Biochemist: The target is a Knr4/Smi1-like domain-containing protein from Burkholderiaceae.

Target sequence: MRQFLYNGPLLPDGFRLPADYRRLVSENVLPDIEPWFFLSRDMGATLSYYGAMLQKFPASPLVPFAMVNDQTGYYNDGWVVVACFDGNDRSANPRVCIYDYSQPNRSPWERTYANFTAWLATAEKESARYKRARTENE

Starting nanobody, numbered sequentially: EVQLVESGGGLVQPGRSLTLSCAASGFISSFYLLGWYRQAPGKQRELVAAIVVTTPVYADSVKGRFTISRDNAKNSIYLQMNSLRPEDTALYYCAAWKTDRTDVYWGQGTQVTVSS

In silico complex, binder last:
């Protein structure tokens, strides 16, 4: 299955994707962290969220890489939540910022994770909790 | 309400070129993402080229052969397709996204057939 990986001309000047994310995408070994899913599986979805973030935050670009895909309601009230790399973070290990469509007035820079690894660890714990809740309601 | 109308498809030989056009009834400057999708028989629709704000992006299968562009004065989006291959045979759709990405507008498509 082909994965979409942002290229240099598309990315903010001086921004580099974190190496651990690039490896997971290029090797096609992304974990199953439902209700999160990685946008790399769908070029159209990736570009649509990226364009939306660039339009909303033109001076502080956010680079989306994952979103919540919860049609069950066991995670949230069905609102889209997007995880983004901070495009102003030039450290090749950028912090992760959360854009929540249910809270459009809340700054994504107020809900952050230190880097991709930190976000992923939390997403995996959330996923396990979500999947348990689903199973217990079967 | 926004309408998108594609044109320029047809039957061409391998190695030849075509230019697809997409005329919009609304201002394309209000869309942050403009794109061309294609769908071959029995396959899922795939994005082949897009403009994200001002930056063109291409699927790997068409890089170096296809060029997307926009003309805001003519309210139109174009796809220049060079070095066409039989694998490019598909119905090609123009698509446009508004600010909040939840509003996607599609054209009805134009057929491109690449055959000897």
């Amino acid at each position: 299955m082909r994965q979409f990986l942002y290229n240099g001309p598309l990315l903010p000047d001086g921004f580099r994707l974190p190496a651990d994310y690039r490896r997971l995408v290029s090797e096609n070994v992304l974990p199953d962290i439902e209700p999160w899913f990685f946008l790399s599986r769908d070029m159209g979805a990736t570009l649509s969220y990226y364009g939306a973030m660039l339009q909303k935050f033109p001076a502080s670009p956010l680079v989306p890489f994952a979103m919540v895909n919860d049609q069950t309601g066991y995670y949230n009230d069905g609102w889209v939540v997007v995880a983004c790399f901070d495009g102003n973070d030039r450290s090749a290990n950028p912090r992760v910022c959360i854009y929540d469509y249910s809270q459009p007035n809340r700054s994504p820079w107020e809900r952050t994770y230190a880097n991709f690894t930190a976000w992923l660890a939390t997403a995996e714990k959330e996923s396990a909790r979500y999947k348990r809740a689903r199973t217990e309601n079967e | 309400e926004v309408q998108l109308v594609e044109s320029g498809g047809g039957l061409v030989q391998p190695g030849r070129s075509l230019t697809l056009s997409c005329a919009a009834s609304g201002f394309i400057s209000s869309f942050y993402l403009l794109g061309w999708y294609r769908q071959a028989p029995g396959k899922q629709r795939e994005l082949v080229a897009a403009i994200v704000v001002t930056t063109p992006v291409y699927a790997d299968s068409v890089k170096g052969r296809f060029t997307i562009s926009r003309d805001n004065a003519k309210n139109s989006i174009y796809l220049q397709m060079n070095s066409l291959r039989p694998e490019d045979t598909a119905l090609y759709y123009c698509a446009a996204w508004k600010t909040d990405r939840t509003d996607v507008y599609w054209g009805q498509g134009t057929q491109v057939t690449v055959s000897s």

Structural biologist: Every structure and change in binding described here is predicted, not measured.

Biochemist: How does the first candidate fare, with threonine in place of the binder's Leu33?

Structural biologist: It is strongly disfavored by the calculation. Leu33, in CDR1, rests against the target's helical Leu47 and Ser48. Threonine still touches Leu47 and hydrogen-bonds to its backbone, but misses Ser48, and the binder's Tyr32 and Arg101 lose their hydrogen bonds. A longer, nonpolar side chain probably fits better.

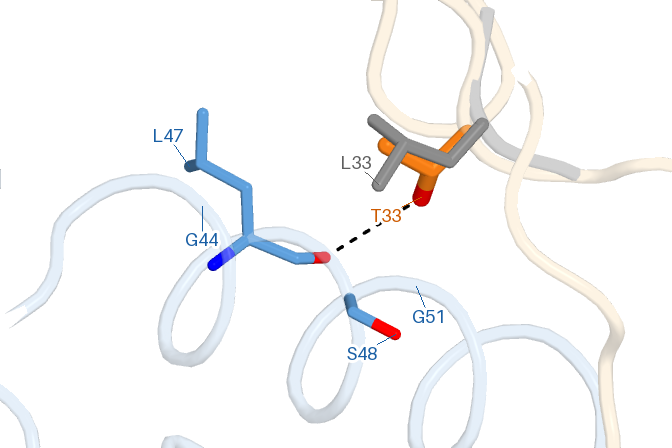
Threonine (orange) in place of Leu33 (gray), with target Gly44, Leu47, Ser48 and Gly51 in blue. Dashes in these pictures mark polar contacts in a single prediction; a bond that most other predictions lack is treated as absent in the text.

Biochemist: What about phenylalanine in place of Val57, in CDR2?

Structural biologist: The calculation heavily disfavors it. Both side chains meet the target's hydrophobic Phe4, Leu10, Met43 and Leu47, but with phenylalanine the binder's Tyr32 and Arg101 lose their hydrogen bonds. The larger ring may nudge the binder out of position.

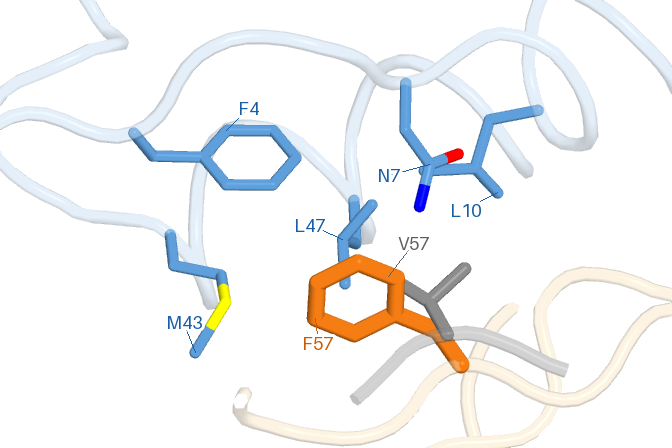
Phenylalanine in place of Val57, with target Phe4, Leu10, Met43 and Leu47.

Biochemist: And glutamine in place of Val52, together with tyrosine in place of Arg101?

Structural biologist: That pair is strongly disfavored. In the working design, Val52 in CDR2 contacts the target's Leu10 and Leu47, while Arg101 in CDR3 lies against target Ser48 and Tyr49, hydrogen-bonding to the latter. The candidate cannot be placed reliably, and neither replacement can be blamed alone.

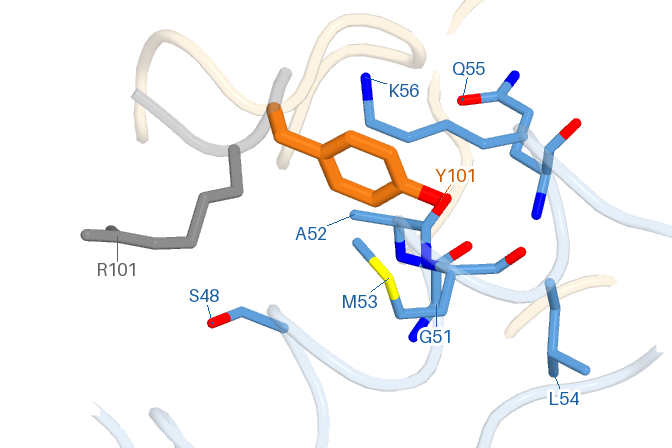
Tyrosine in place of Arg101, overlaid on the earlier pose, with target Ser48, Ala52 and Gln55.

Biochemist: What does glycine in place of Arg101 do?

Structural biologist: It is disfavored. Glycine gives up arginine's contacts with target Tyr49 and only grazes Ser48 and Ala52. The binder's Trp97 gains a hydrogen bond to target Ser48, apparently too little compensation.

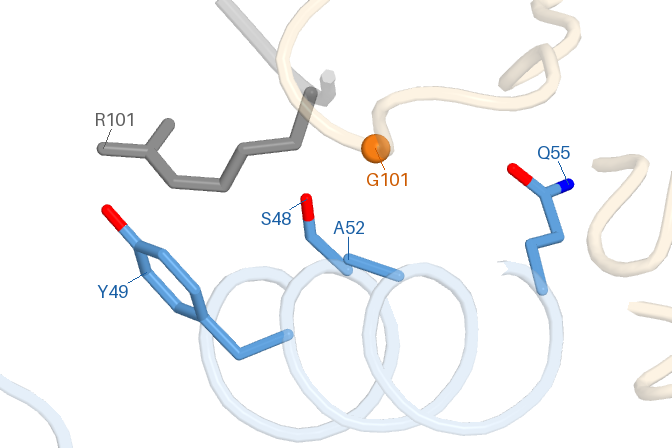
Glycine in place of Arg101, with target Ser48, Tyr49 and Ala52.

Biochemist: And alanine in place of Thr99, in the same loop?

Structural biologist: The calculation disfavors this too. The contact moves from the target's Gln55 to its Ala52, and the binder's Arg101 loses hold of target Tyr49. Threonine may help position the loop.

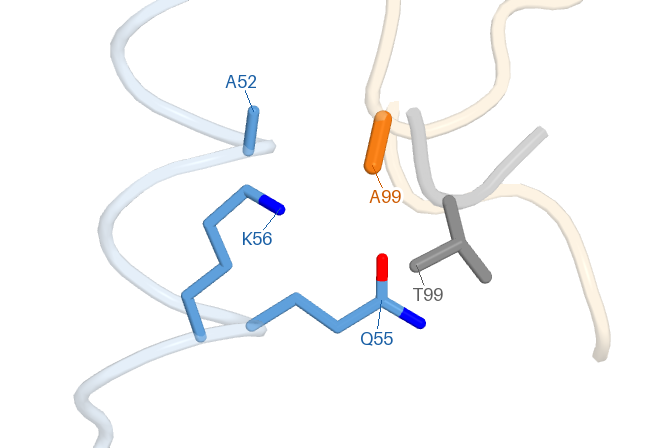
Alanine in place of Thr99, with target Ala52, Gln55 and Lys56.

Biochemist: How about tryptophan in place of Ala50, in CDR2?

Structural biologist: It is disfavored by a wide margin. Alanine just brushes the target's Leu47, and tryptophan yields no dependable model of the complex. There is probably no room for so large a ring.

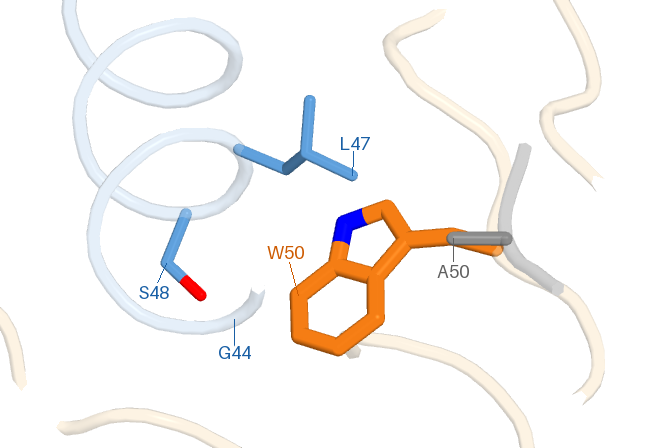
Tryptophan in place of Ala50, with target Gly44, Leu47 and Ser48.

Biochemist: What happens with leucine in place of Val57?

Structural biologist: The calculation strongly disfavors it. Valine's fit against target Phe4, Leu10, Met43 and Leu47 gives way to an uncertain placement. Since leucine and phenylalanine are both hydrophobic, this patch seems to need valine's compact shape as well.

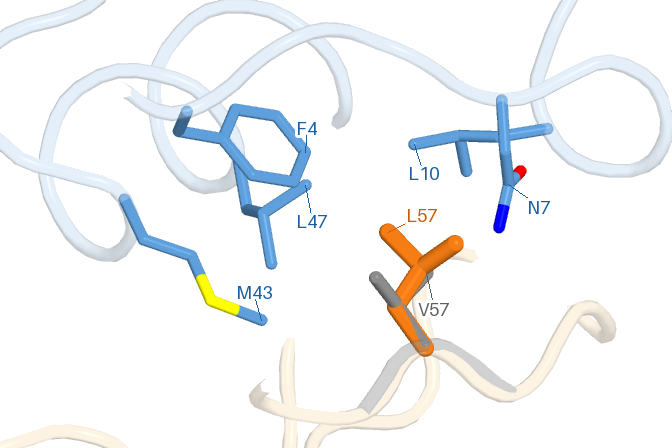
Leucine in place of Val57, overlaid on the earlier pose, with target Phe4, Leu10, Met43 and Leu47.

Biochemist: And phenylalanine in place of Leu33?

Structural biologist: It is also heavily disfavored, leaving the starting sequence as the working design. No trustworthy arrangement emerges, but a rigid ring may not fit where leucine meets target Leu47 and Ser48.

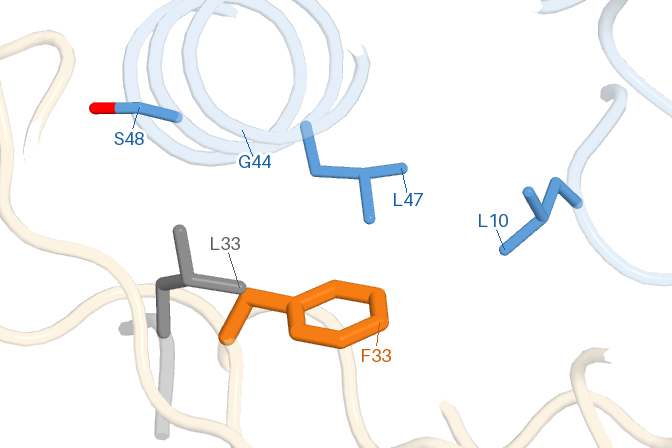
Phenylalanine in place of Leu33, with target Leu10, Gly44, Leu47 and Ser48.

Biochemist: What about phenylalanine in place of Arg101?

Structural biologist: This candidate is strongly favored by the calculation and becomes the working design. Phenylalanine loses the contact with target Ser48 and the hydrogen bond to Tyr49, but nestles against the target's Tyr49, Val80 and Tyr101. The binder's Thr55 also reaches target Pro9. Nonpolar packing apparently suits this largely aromatic spot better than a charged group.

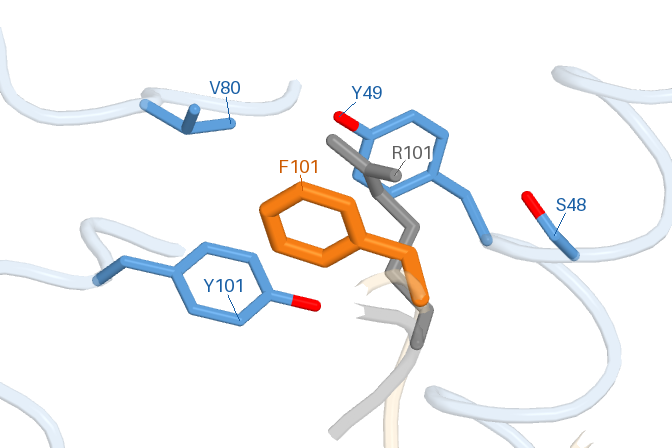
Phenylalanine in place of Arg101, with target Ser48, Tyr49, Val80 and Tyr101.

Biochemist: And arginine in place of Lys98, in CDR3?

Structural biologist: The calculation is essentially indifferent, so lysine stays. Both make a backbone hydrogen bond to target Gln55, which presumably depends little on which basic side chain is present.

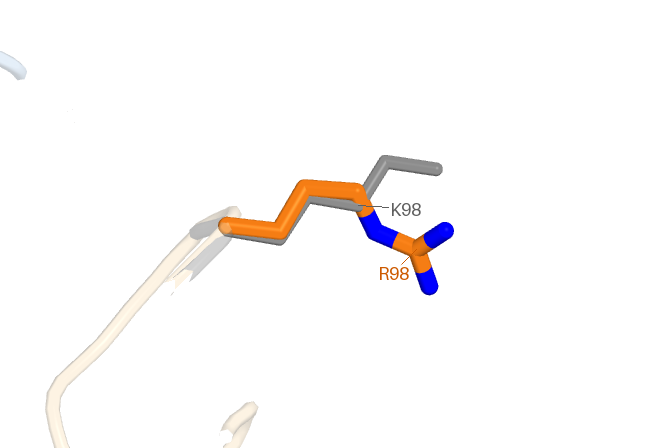
Arginine in place of Lys98, with no target residue near enough to draw.

Biochemist: How does methionine in place of Leu33 fare, alongside tyrosine in place of Trp97?

Structural biologist: The pair is favored, and both join the working design. Methionine touches target Leu47 and Ser48 as leucine does, and tyrosine, in CDR3, takes over tryptophan's contact with Ser48. These unchanged contacts don't explain the gain, and neither replacement can be credited separately.

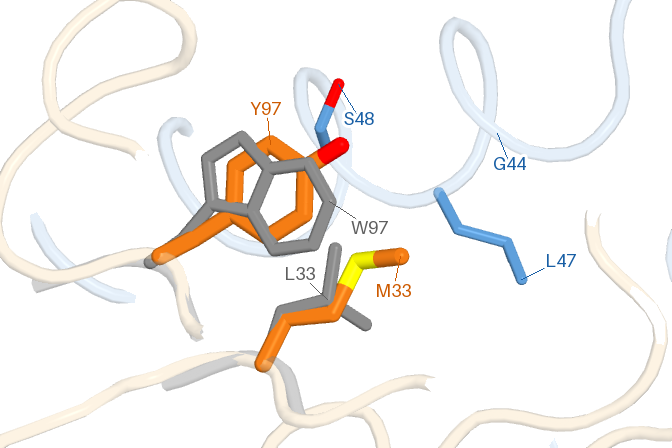
Methionine in place of Leu33 and tyrosine in place of Trp97, with target Gly44, Leu47 and Ser48.

Biochemist: Then what about glycine in place of Tyr97?

Structural biologist: The calculation sharply disfavors it. Without the ring, this position scarcely reaches target Ser48, and the binder shifts. Its Val53 gains a contact with target Gly51, but its Tyr32 loses the hydrogen bond to Ser48, its Val52 leaves target Leu10, and its framework Leu47 leaves target Gly44. An aromatic side chain here probably braces the interface.

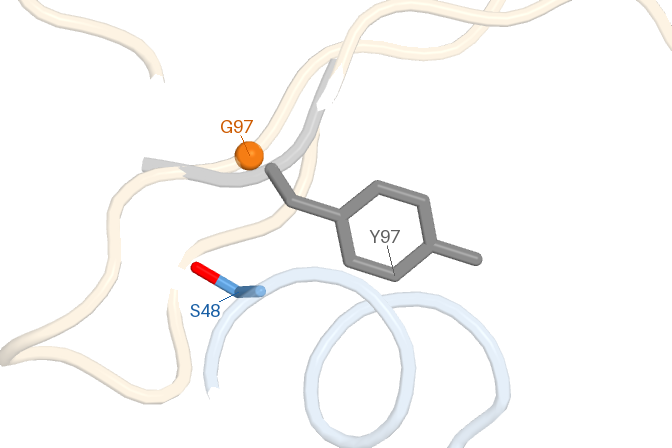
Glycine in place of Tyr97, with the old binder overlaid on the new pose beside target Ser48.

Biochemist: And threonine in place of Val52?

Structural biologist: It is strongly disfavored. Valine lies against the target's Leu10 and Leu47, whereas the threonine candidate has no convincing placement. The two side chains are similar in size, so the likely cost is burying a hydroxyl against leucines.

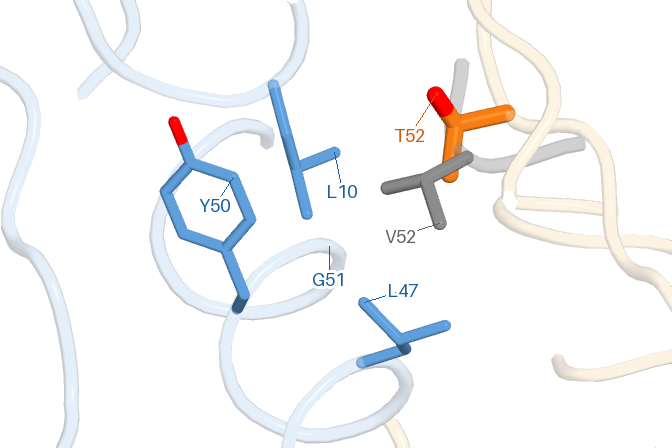
Threonine in place of Val52, overlaid on the earlier pose, with target Leu10, Leu47, Tyr50 and Gly51.

Biochemist: What comes of tyrosine in place of Val53, plus asparagine in place of Thr99?

Structural biologist: The calculation rates them about level with the working design, so neither is kept. Val53, in CDR2, only skims target Leu54; tyrosine packs against it and hydrogen-bonds to the target backbone at Gly51 and Gln55. Asparagine retains threonine's backbone hydrogen bond to Gln55, while the binder's Tyr32 loses touch with that residue. Gains and losses may cancel.

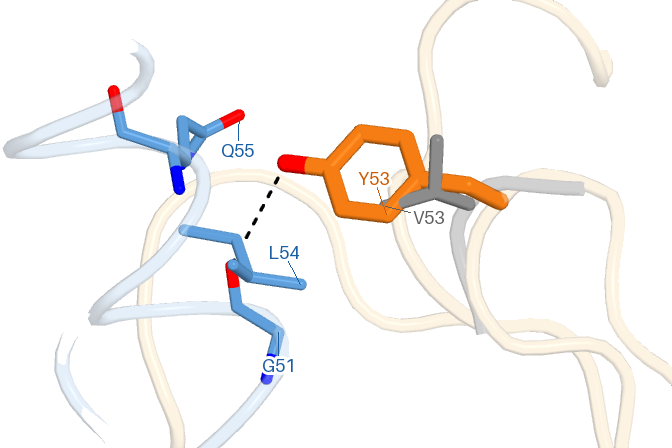
Tyrosine in place of Val53, with target Gly51, Leu54 and Gln55.

Biochemist: How about arginine in place of Tyr32, with isoleucine in place of Thr99?

Structural biologist: Together they are heavily disfavored. Tyr32, in CDR1, covers the target's Ser48, Gly51, Ala52 and Gln55 and hydrogen-bonds to the Ser48 backbone, while Thr99 has its backbone bond to Gln55. Losing a flat ring against those mostly small helical residues could be costly, but the candidate's structure is uncertain and the two effects cannot be separated.

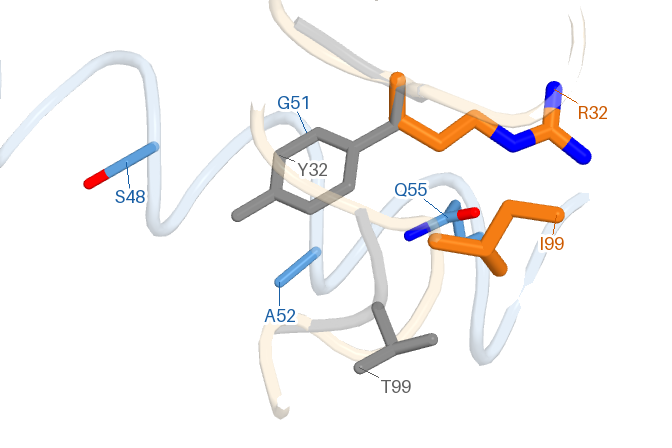
Arginine in place of Tyr32 and isoleucine in place of Thr99, overlaid on the earlier pose, with target Ser48, Gly51, Ala52 and Gln55.

Biochemist: And proline in place of Phe101?

Structural biologist: The calculation favors it, and it is carried forward. Proline gives up the target's Val80 and Tyr101, keeps Tyr49 and picks up Ser48. The contacts alone don't explain the gain; perhaps proline steadies CDR3 while still offering Tyr49 a nonpolar surface.

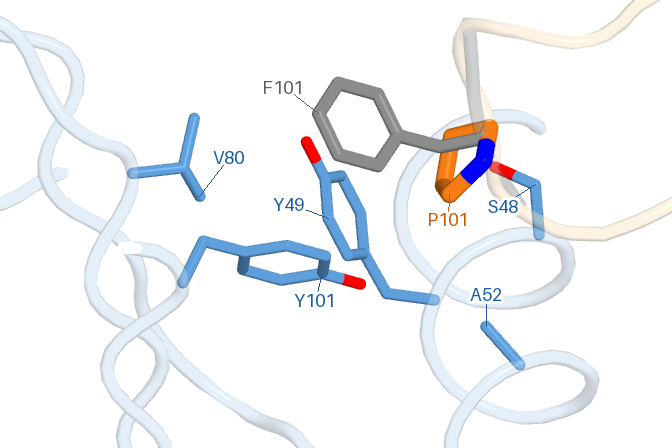
Proline in place of Phe101, with target Ser48, Tyr49, Val80 and Tyr101.

Biochemist: Which design ranks best overall?

Structural biologist: That one, carrying Met33, Tyr97 and Pro101. It is strongly favored over the start, and its interface is predicted with confidence.

Its sequence is: EVQLVESGGGLVQPGRSLTLSCAASGFISSFYMLGWYRQAPGKQRELVAAIVVTTPVYADSVKGRFTISRDNAKNSIYLQMNSLRPEDTALYYCAAYKTDPTDVYWGQGTQVTVSS

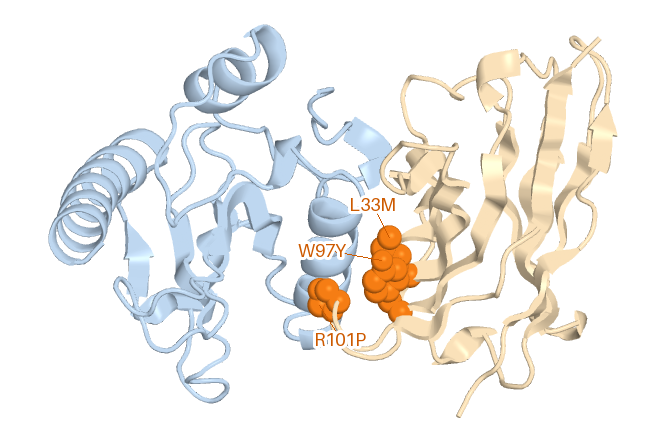
The final complex, with the target pale blue, the binder pale orange and side chains that differ from the start as orange spheres.

Biochemist: So what does this target want from a binder?

Structural biologist: The predictions favor close, mostly nonpolar packing along the target's helix from Leu47 to Gln55. On the binder, that means keeping Tyr32, with a flexible hydrophobic side chain at 33 and an aromatic one at 97, methionine and tyrosine being the best pairing tried. At 101 they prefer proline, then phenylalanine, against target Tyr49.

They also favor keeping the binder's Ala50, Val52 and Val57 small and nonpolar beside the target's patch of Phe4, Leu10, Met43 and Leu47. Extra hydrogen bonds bring no assured gain in predicted binding. The things to avoid are added bulk at 50 or 57, polarity at 52, threonine or phenylalanine at 33, alanine at 99, and glycine at 97 or 101.